# Side-chain changes in a nanobody against a Streptomyces DUF222 protein

The target was a DUF222 domain-containing protein from an unclassified Streptomyces.

Target sequence, possibly a single domain: MTPEADRMLNPERPTERLEEKAARLALLTPPGPALRLHEAAEKLRAAAEAAIEIQKVRGRAPDQWAYDLDNYLGGPIGVLCGLLSPELALDLADFLDATAADAVRQARMGGSEEAVTDGYPTTMARRILGERA

Starting nanobody, numbered sequentially along the chain: QVQLQESGGGLVQAGGSLRLSCKASGITFSSYAMTWYRQAPGKERELVALIFSFGLTLTVDSVKGRFTISRDNVQNTVYLEMNNLKPEDTAVYYCNAERPRRELDYWGQGTQVTVSS

Predicted structure:
């Protein structure tokens, strides 16, 4: 436990997760598509960071990803997974978050989130989150 | 070392305004969702407002229209602008920082807000 964690002022109450906070605050107004893009971005980011950490523990450099996946999986699946590097996933997460930020700005200026998010951003987020439309 | 430092609390008359600040250090602030909580004496800590890293804000109904959460990613600071304050807003206000899908979060030490009749 780090010193920062020891100095936390939170008493015995369990830490509420961000998704639960959002659900409680949005009870009367369901979250729009920008929040969904952010959820997908964070799912990608969490997976990518875990993969990067594992590669560091194994002493593998980032440019060894495609080679490692080919050795592990082989065949066309190995090739596809080798293209989908943790760094690409971080870039996609950044794209989804930038799009979510644009959507929030449009809504604040009297537009709609959908004007920004409709199309590929929404489709990508749904696939990442495992949702069917 | 992660630190969240609240400021801007104090004593104010009902109908008045205050602006709370929470300055963060030791984290990549722009990646964190920031939340204000409050705790009145003898009551449980309750959510007040949340701002996501990408700018979306959510606010509890009891303070909607009166309180506004905002953030400044250059100054690494989250704000709570409180208007039309009521005695029932009297509480210690805490800021909280977390990232989605991460277990560890961080808390400030709190700042007292007292609203007199």
């Amino acid at each position: 436990m780090t010193p920062e964690a020891d100095r936390m002022l939170n008493p015995e109450r369990p830490t509420e997760r961000l998704e639960e906070k959002a659900a409680r605050l949005a009870l009367l107004t369901p979250p729009g598509p920008a929040l969904r893009l952010h959820e997908a971005a964070e799912k990608l980011r969490a997976a990518a960071e875990a993969a990067i950490e594992i590669q560091k523990v194994r002493g593998r450099a980032p440019d060894q990803w495609a080679y490692d996946l080919d050795n592990y999986l082989g065949g066309p699946i190995g090739v596809l997974c080798g293209l989908l590097s943790p760094e690409l996933a971080l870039d996609l997460a950044d794209f989804l978050d930038a799009t979510a930020a644009d959507a929030v700005r449009q809504a604040r200026m009297g537009g709609s989130e959908e004007a920004v998010t409709d199309g590929y951003p929404t489709t990508m987020a749904r696939r990442i989150l495992g949702e069917r439309a | 070392q992660v630190q969240l430092q609240e400021s801007g609390g104090g004593l104010v008359q009902a109908g008045g305004s205050l602006r709370l600040s929470c300055k963060a250090s030791g984290i990549t602030f722009s990646s964190y969702a920031m939340t204000w909580y409050r705790q009145a004496p003898g009551k449980e800590r309750e959510l007040v407002a949340l701002i996501f890293s990408f700018g979306l804000t959510l606010t509890v109904d009891s303070v909607k229209g009166r309180f506004t959460i905002s953030r400044d990613n250059v100054q690494n600071t989250v704000y709570l602008e409180m208007n039309n304050l009521k005695p029932e807003d009297t509480a210690v206000y805490y800021c909280n920082a977390e990232r989605p899908r991460r277990e560890l979060d961080y808390w400030g030490q709190g700042t007292q807000v007292t609203v007199s009749s």

All structures here, and every gain or loss in binding, are computational estimates rather than measurements.

## CDR2 and CDR3 against the target's helices

Step 1 put methionine in place of Phe54 and lysine in place of Pro100, after which the binder was predicted to bind more loosely. In CDR2, Phe54 had rested on a largely nonpolar target patch of Ala34, Leu35, His38, Ala100, Ala101 and Val104. In CDR3, Pro100 had touched the target's Leu18 and Glu42. Both rings gave way to flexible chains and no reliable pose emerged, so neither change could be singled out. The starting design remained the reference.

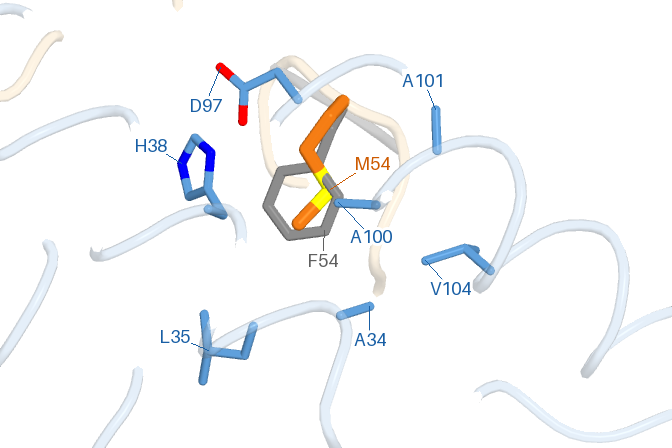
Methionine (new, orange) in place of Phe54 (old, gray), with the target's Leu35, His38 and Val104 among the residues in blue. Dashes in these pictures mark polar contacts in a single prediction; only those that persist from model to model count as bonds in the text.

In step 2, with leucine in place of Pro100, predicted recognition of the target improved over the reference. Leucine kept the contacts with the target's Leu18 and Glu42 and also reached Glu19, His38 and Glu39. Despite the acidic surroundings, a longer nonpolar side chain probably helped by covering the carbon portions of those residues. This variant became the reference.

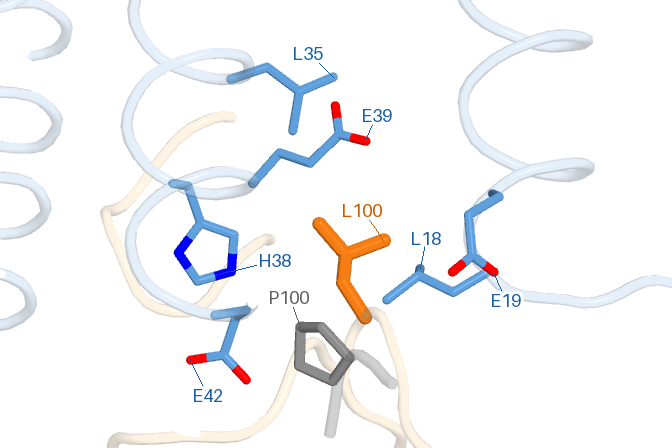
Leucine in place of Pro100, with the target's Leu18, His38, Glu39 and Glu42.

Step 3, with valine in place of Phe54 and isoleucine in place of Leu56, computationally bound far less favorably than the reference. The pair removed the ring from the nonpolar patch and reshaped the CDR2 side chain lying on the target's Val104. Both new residues branch next to the backbone, which may have constrained the loop, but there was no dependable pose to check.

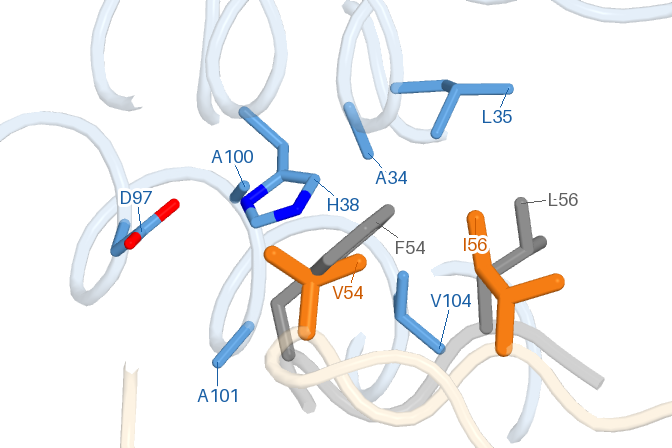
Valine in place of Phe54 and isoleucine in place of Leu56, by the target's Leu35, His38 and Val104.

## Around the target's Lys21, Leu18 and Glu42

Step 4 put serine in place of Thr35 and alanine in place of Leu56, and predicted affinity was reduced. Thr35, in CDR1, had hydrogen-bonded to the target's Lys21. Serine only grazed that lysine, and the binder's Asn96 lost its bond to it too. Alanine, meanwhile, hardly reached the target's Val104. Either shortened side chain could have accounted for the decline.

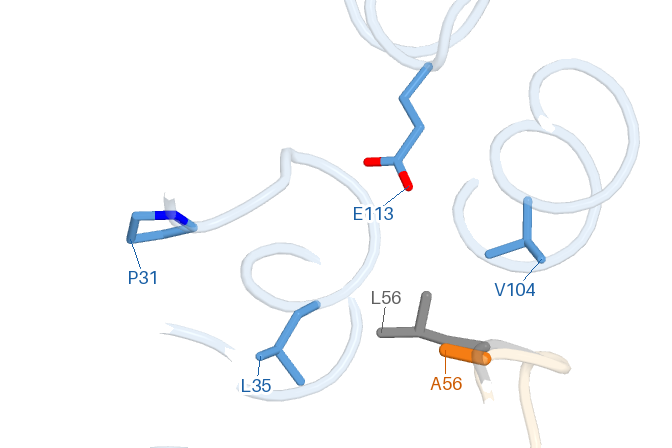
Alanine in place of Leu56, near the target's Leu35 and Val104.

For step 5, the model said that serine in place of Arg99 greatly weakened the interface. This CDR3 arginine had formed a salt bridge with the target's Glu42, although it also sat near the target's Arg45. Serine made no lasting contact, the pose shifted, and the binder's Arg101 and Arg102 came off the target's Lys43 and Ala46. The long, positive side chain apparently helped anchor the loop.

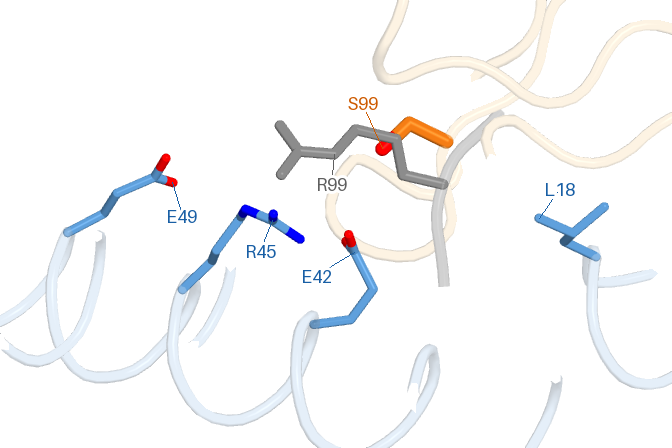
Serine in place of Arg99, with the target's Glu42, Arg45 and Glu49.

After step 6, tyrosine in place of Leu50, the binder was expected to bind more loosely. Leu50, in CDR2, had lain against the target's Leu18 and Leu25, and tyrosine kept only Leu25. The binder shifted, gaining a salt bridge from its Glu98 to the target's Arg24 but losing Tyr37's hydrogen bond to the target's Lys21. The ring was probably too bulky for that spot.

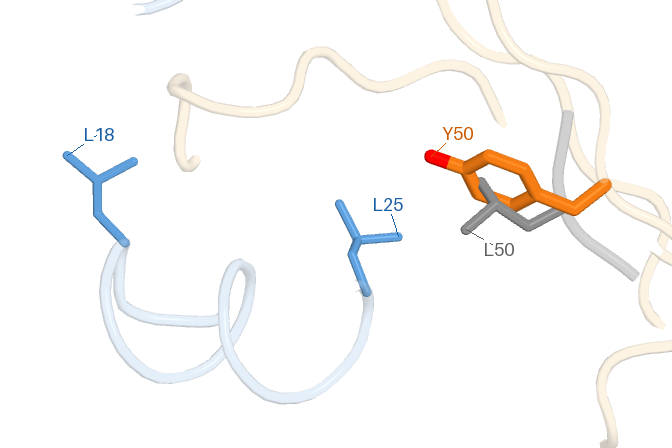
Tyrosine in place of Leu50, beside the target's Leu18 and Leu25.

In step 7, with arginine in place of Asn96 and threonine in place of Leu100, modelled recognition was poorer than in the reference. At the base of CDR3, a hydrogen bond to the target's Lys21 gave way to two positive charges close together. Threonine only brushed the target's Leu18, Glu39 and Glu42, where leucine had made solid contact. Repulsion and lost packing were both plausible costs.

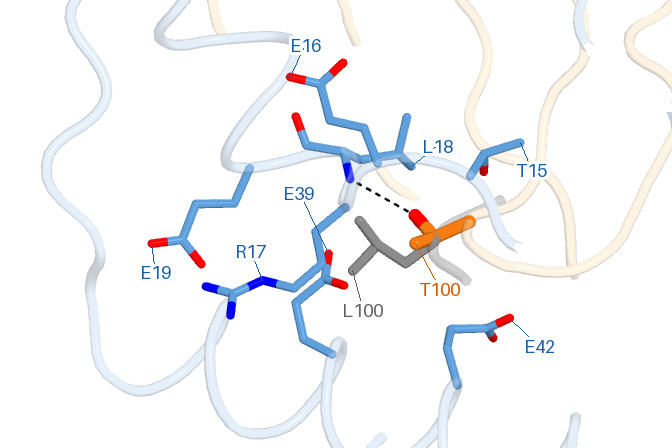
Threonine in place of Leu100, with the target's Leu18, Glu39 and Glu42.

## Position 54 and the CDR3 loop

Step 8, with leucine in place of Phe54, computationally bound much less favorably than the reference, and no convincing pose was found. Leucine is hydrophobic too, but lacks the broad, flat face that had met the target's Leu35, His38 and Val104. Since this change came alone, it suggested that the reference's particular pose needed more than hydrophobicity here.

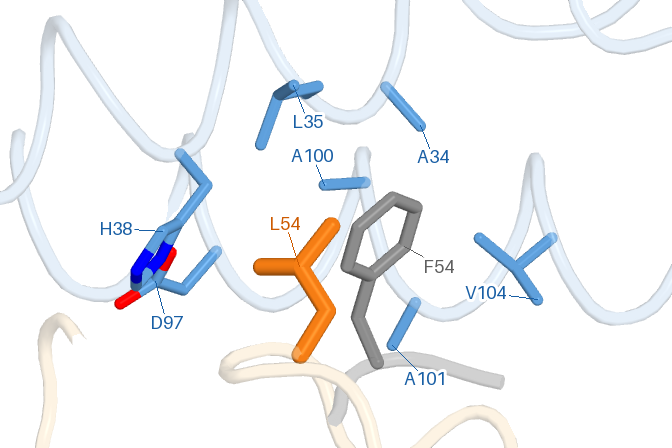
Leucine in place of Phe54, by the target's Leu35, His38, Ala100 and Val104.

Step 9 put glycine in place of Leu100 and arginine in place of Glu103, and predicted affinity fell. Glycine, having no side chain, scarcely met the target's Leu18 and Glu42. Glu103 had made a backbone hydrogen bond with the target's Arg17, whereas arginine brought positive charge close to both Arg17 and Arg13. Either change may have hurt.

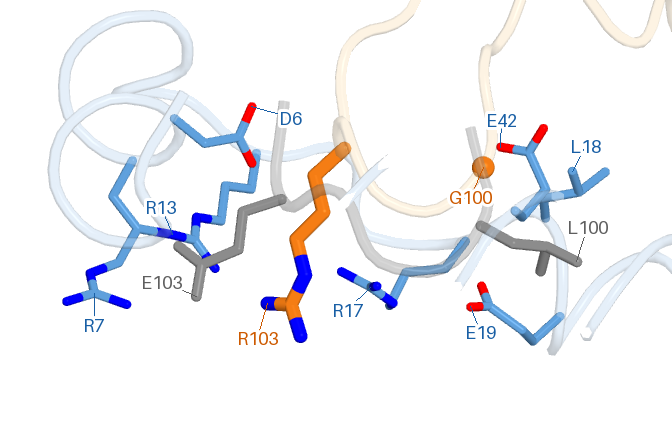
Glycine in place of Leu100 and arginine in place of Glu103, with the target's Arg13, Arg17, Leu18 and Glu42.

For step 10, the model said that valine in place of Phe54 and phenylalanine in place of Glu98 greatly strengthened the interface. Glu98 had formed a salt bridge with the target's Lys21 and a hydrogen bond to its Leu18 backbone. Phenylalanine gave these up and lay against the target's Arg24, whose flat charged group and carbon chain can both suit an aromatic ring.

The binder also shifted. Val54 sat on the target's His38, Asp97, Ala100 and Ala101, while the binder's Leu47 and Phe52 picked up the target's Leu27 and Leu28, respectively. Valine had fared badly alongside a different change in step 3, so its fit may have depended on this new seating. Neither change was tested alone, and both were carried into the new reference.

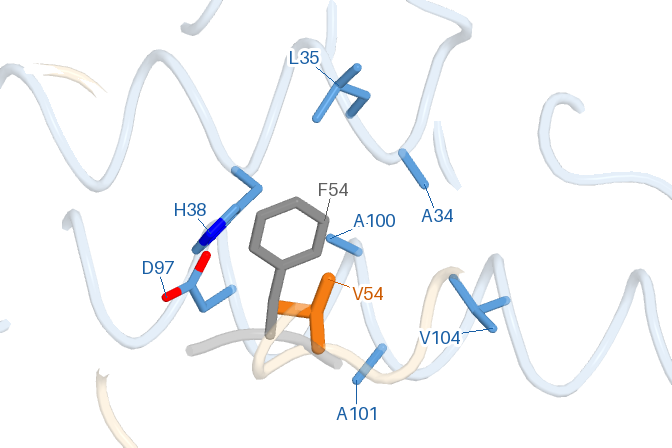
Valine in place of Phe54, with the target's His38, Asp97, Ala100 and Ala101.

After step 11, methionine in place of Gly55 and tryptophan in place of Leu104, the binder was predicted to bind far more loosely. Gly55 had made a backbone hydrogen bond with the target's Arg108, while Leu104 had no consistent contact. Glycine permits backbone angles that other residues resist, so methionine may have distorted CDR2. Without a trustworthy pose, the bulky tryptophan remained a suspect too.

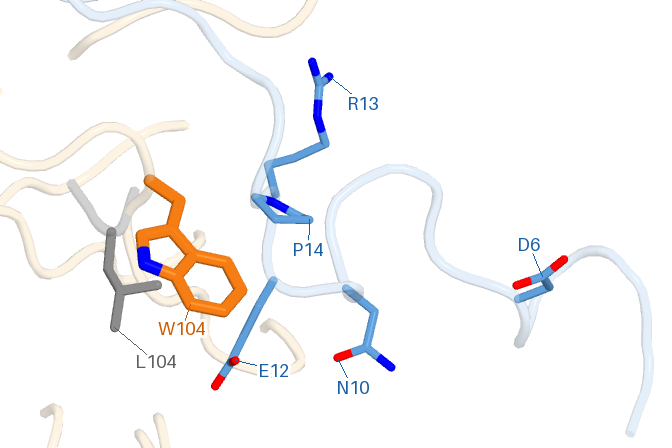
Tryptophan in place of Leu104, near the target's Glu12, Arg13 and Pro14.

## CDR2 packing and the acidic face opposite CDR3

In step 12, with isoleucine in place of Leu56 and methionine in place of Leu100, predicted recognition was poorer than in the reference. Isoleucine kept the target's Leu35 but exchanged Val104 for Ala34. Methionine retained the target's Glu39 and Glu42 and added Leu35. These similar contacts did not clearly explain the decline.

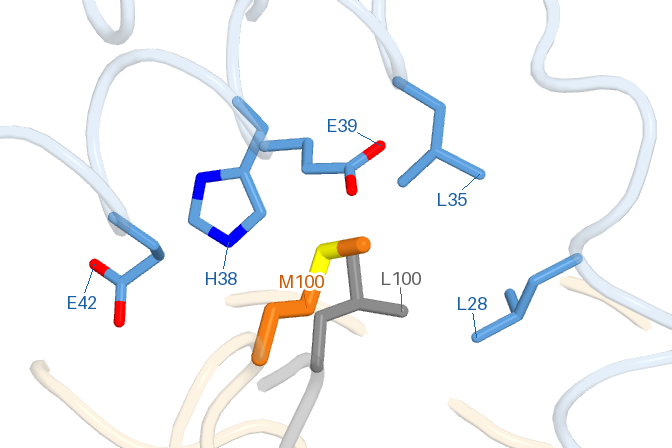
Methionine in place of Leu100, with the target's Leu35, Glu39 and Glu42.

Step 13, with serine in place of Val54 and valine in place of Leu56, computationally bound far less favorably, and in a different pose. Serine hydrogen-bonded to the target's Asp97 but lost the packing on His38, Ala100 and Ala101. Val56 left the target's Leu35 and Val104 for Asp94, Asp97 and Ala98. The polar bond seemed a poor substitute for the pair's nonpolar contacts.

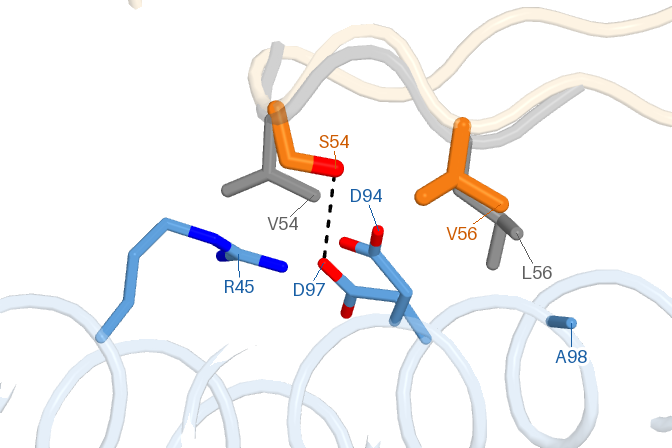
Serine in place of Val54 and valine in place of Leu56, with the old binder laid onto the new pose near the target's Asp94, Asp97 and Ala98.

Step 14 put arginine in place of Phe98 and asparagine in place of Arg101, and predicted affinity dropped sharply. Phe98 had rested on the target's Arg24, where another arginine would risk repulsion. Arg101 had formed a salt bridge with the target's Glu39, which neutral asparagine could not reproduce. No credible pose emerged to test either explanation.

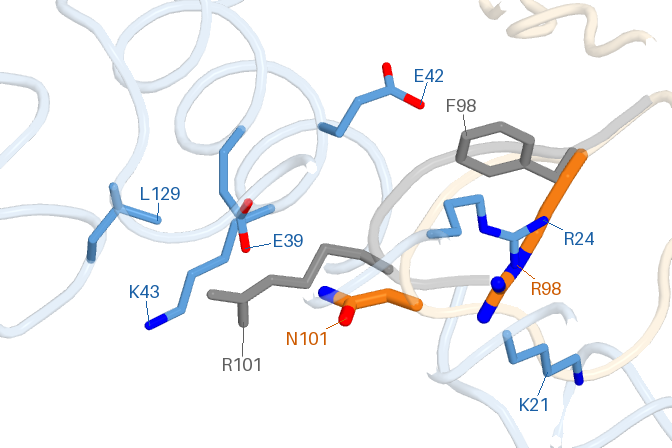
Arginine in place of Phe98 and asparagine in place of Arg101, laid onto the reference pose by the target's Arg24, Glu39 and Lys43.

For step 15, the model said that phenylalanine in place of Leu56 and alanine in place of Arg102 severely weakened the interface, leaving the pose uncertain. The ring may have crowded leucine's spot on the target's Leu35 and Val104. Equally, alanine could not supply Arg102's salt bridge to the target's Glu49 and was probably too short to cover Ala46.

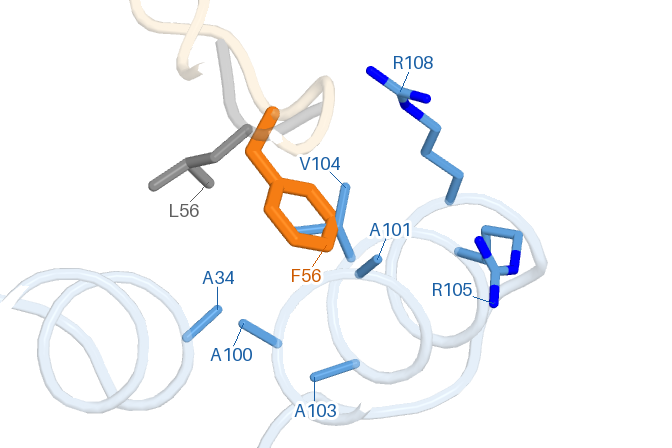
Phenylalanine in place of Leu56, laid onto the reference pose near the target's Ala34, Val104 and Arg108.

After step 16, serine in place of Leu50 and valine in place of Tyr106, the binder was expected to bind much more loosely and had no well-defined pose. The contacts offered little explanation, since Leu50 had only skimmed the target's Leu28 and Tyr106, in CDR3, had no stable contact. Either residue may have supported the nanobody's own loops.

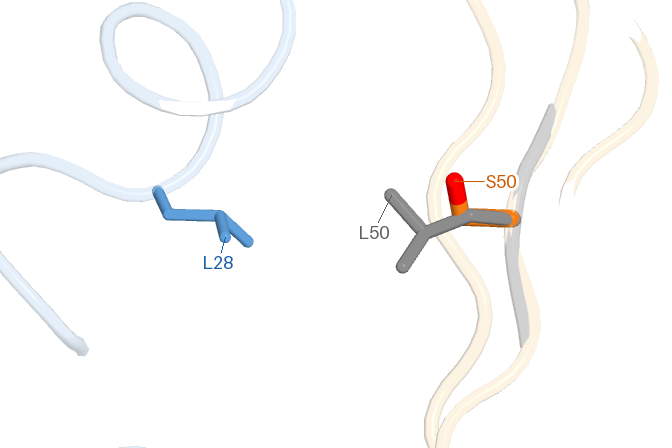
Serine in place of Leu50, laid onto the reference pose beside the target's Leu28.

In step 17, with isoleucine in place of Phe52, modelled recognition was far poorer than in the reference. This CDR2 ring had spanned the target's Leu28, Leu35 and His38, and isoleucine missed Leu35. The pose shifted, parting the binder's Leu47 from the target's Leu27 and breaking Arg101's salt bridge to the target's Glu39. The ring's reach probably kept the wider interface aligned.

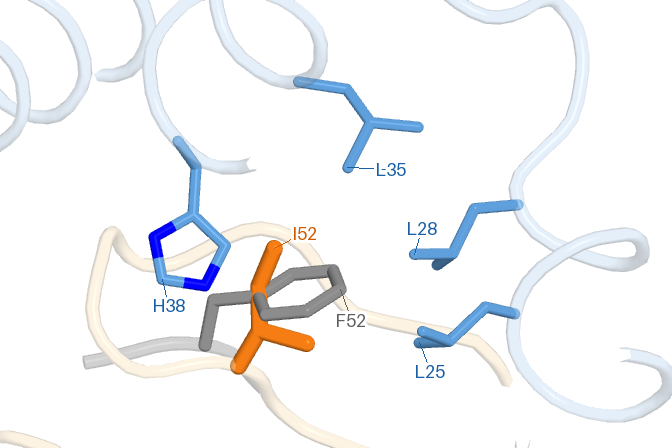
Isoleucine in place of Phe52, with the target's Leu28, Leu35 and His38.

## The whole interface

The best design came from step 10, with valine in place of Phe54, phenylalanine in place of Glu98 and leucine in place of Pro100. It had a confidently modelled interface and was predicted to bind far better than the start.

Its sequence: QVQLQESGGGLVQAGGSLRLSCKASGITFSSYAMTWYRQAPGKERELVALIFSVGLTLTVDSVKGRFTISRDNVQNTVYLEMNNLKPEDTAVYYCNAFRLRRELDYWGQGTQVTVSS

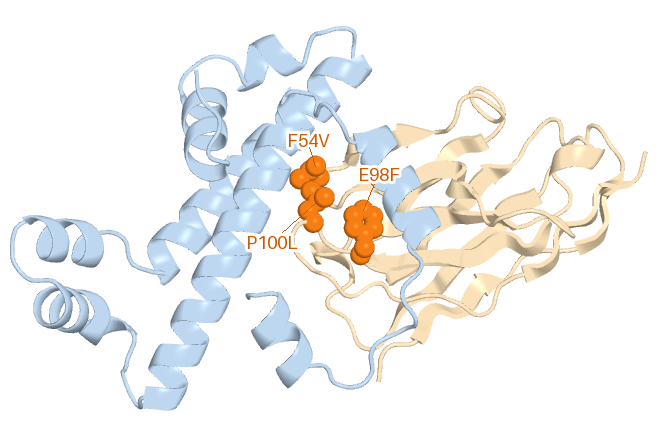
The final complex, with the target in pale blue, the binder in pale orange and the side chains that differ from the start as orange spheres.

In CDR2, the predictions favored nonpolar side chains of particular shapes: Phe52 across the target's Leu28, Leu35 and His38, and Leu56 on its Leu35 and Val104. Gly55 lay between them, bonded to the target's Arg108. Position 54 depended on context, with phenylalanine preferred in the original pose and valine succeeding only alongside Phe98, which rested on the target's Arg24.

In CDR3, they favored leucine at position 100 against the target's Glu39 and Glu42, flanked by positive charge. The binder's Arg99, Arg101 and Arg102 paired with the target's Glu42, Glu39 and Glu49, respectively, though only Arg99 was tested alone.

The predictions argued against shortening these anchors, replacing Leu50, or adding positive charge near the target's Arg17, Lys21 and Arg24. Much of that evidence came from paired changes, so it is firmest for keeping Phe52 and Arg99 and for choosing leucine over proline at position 100.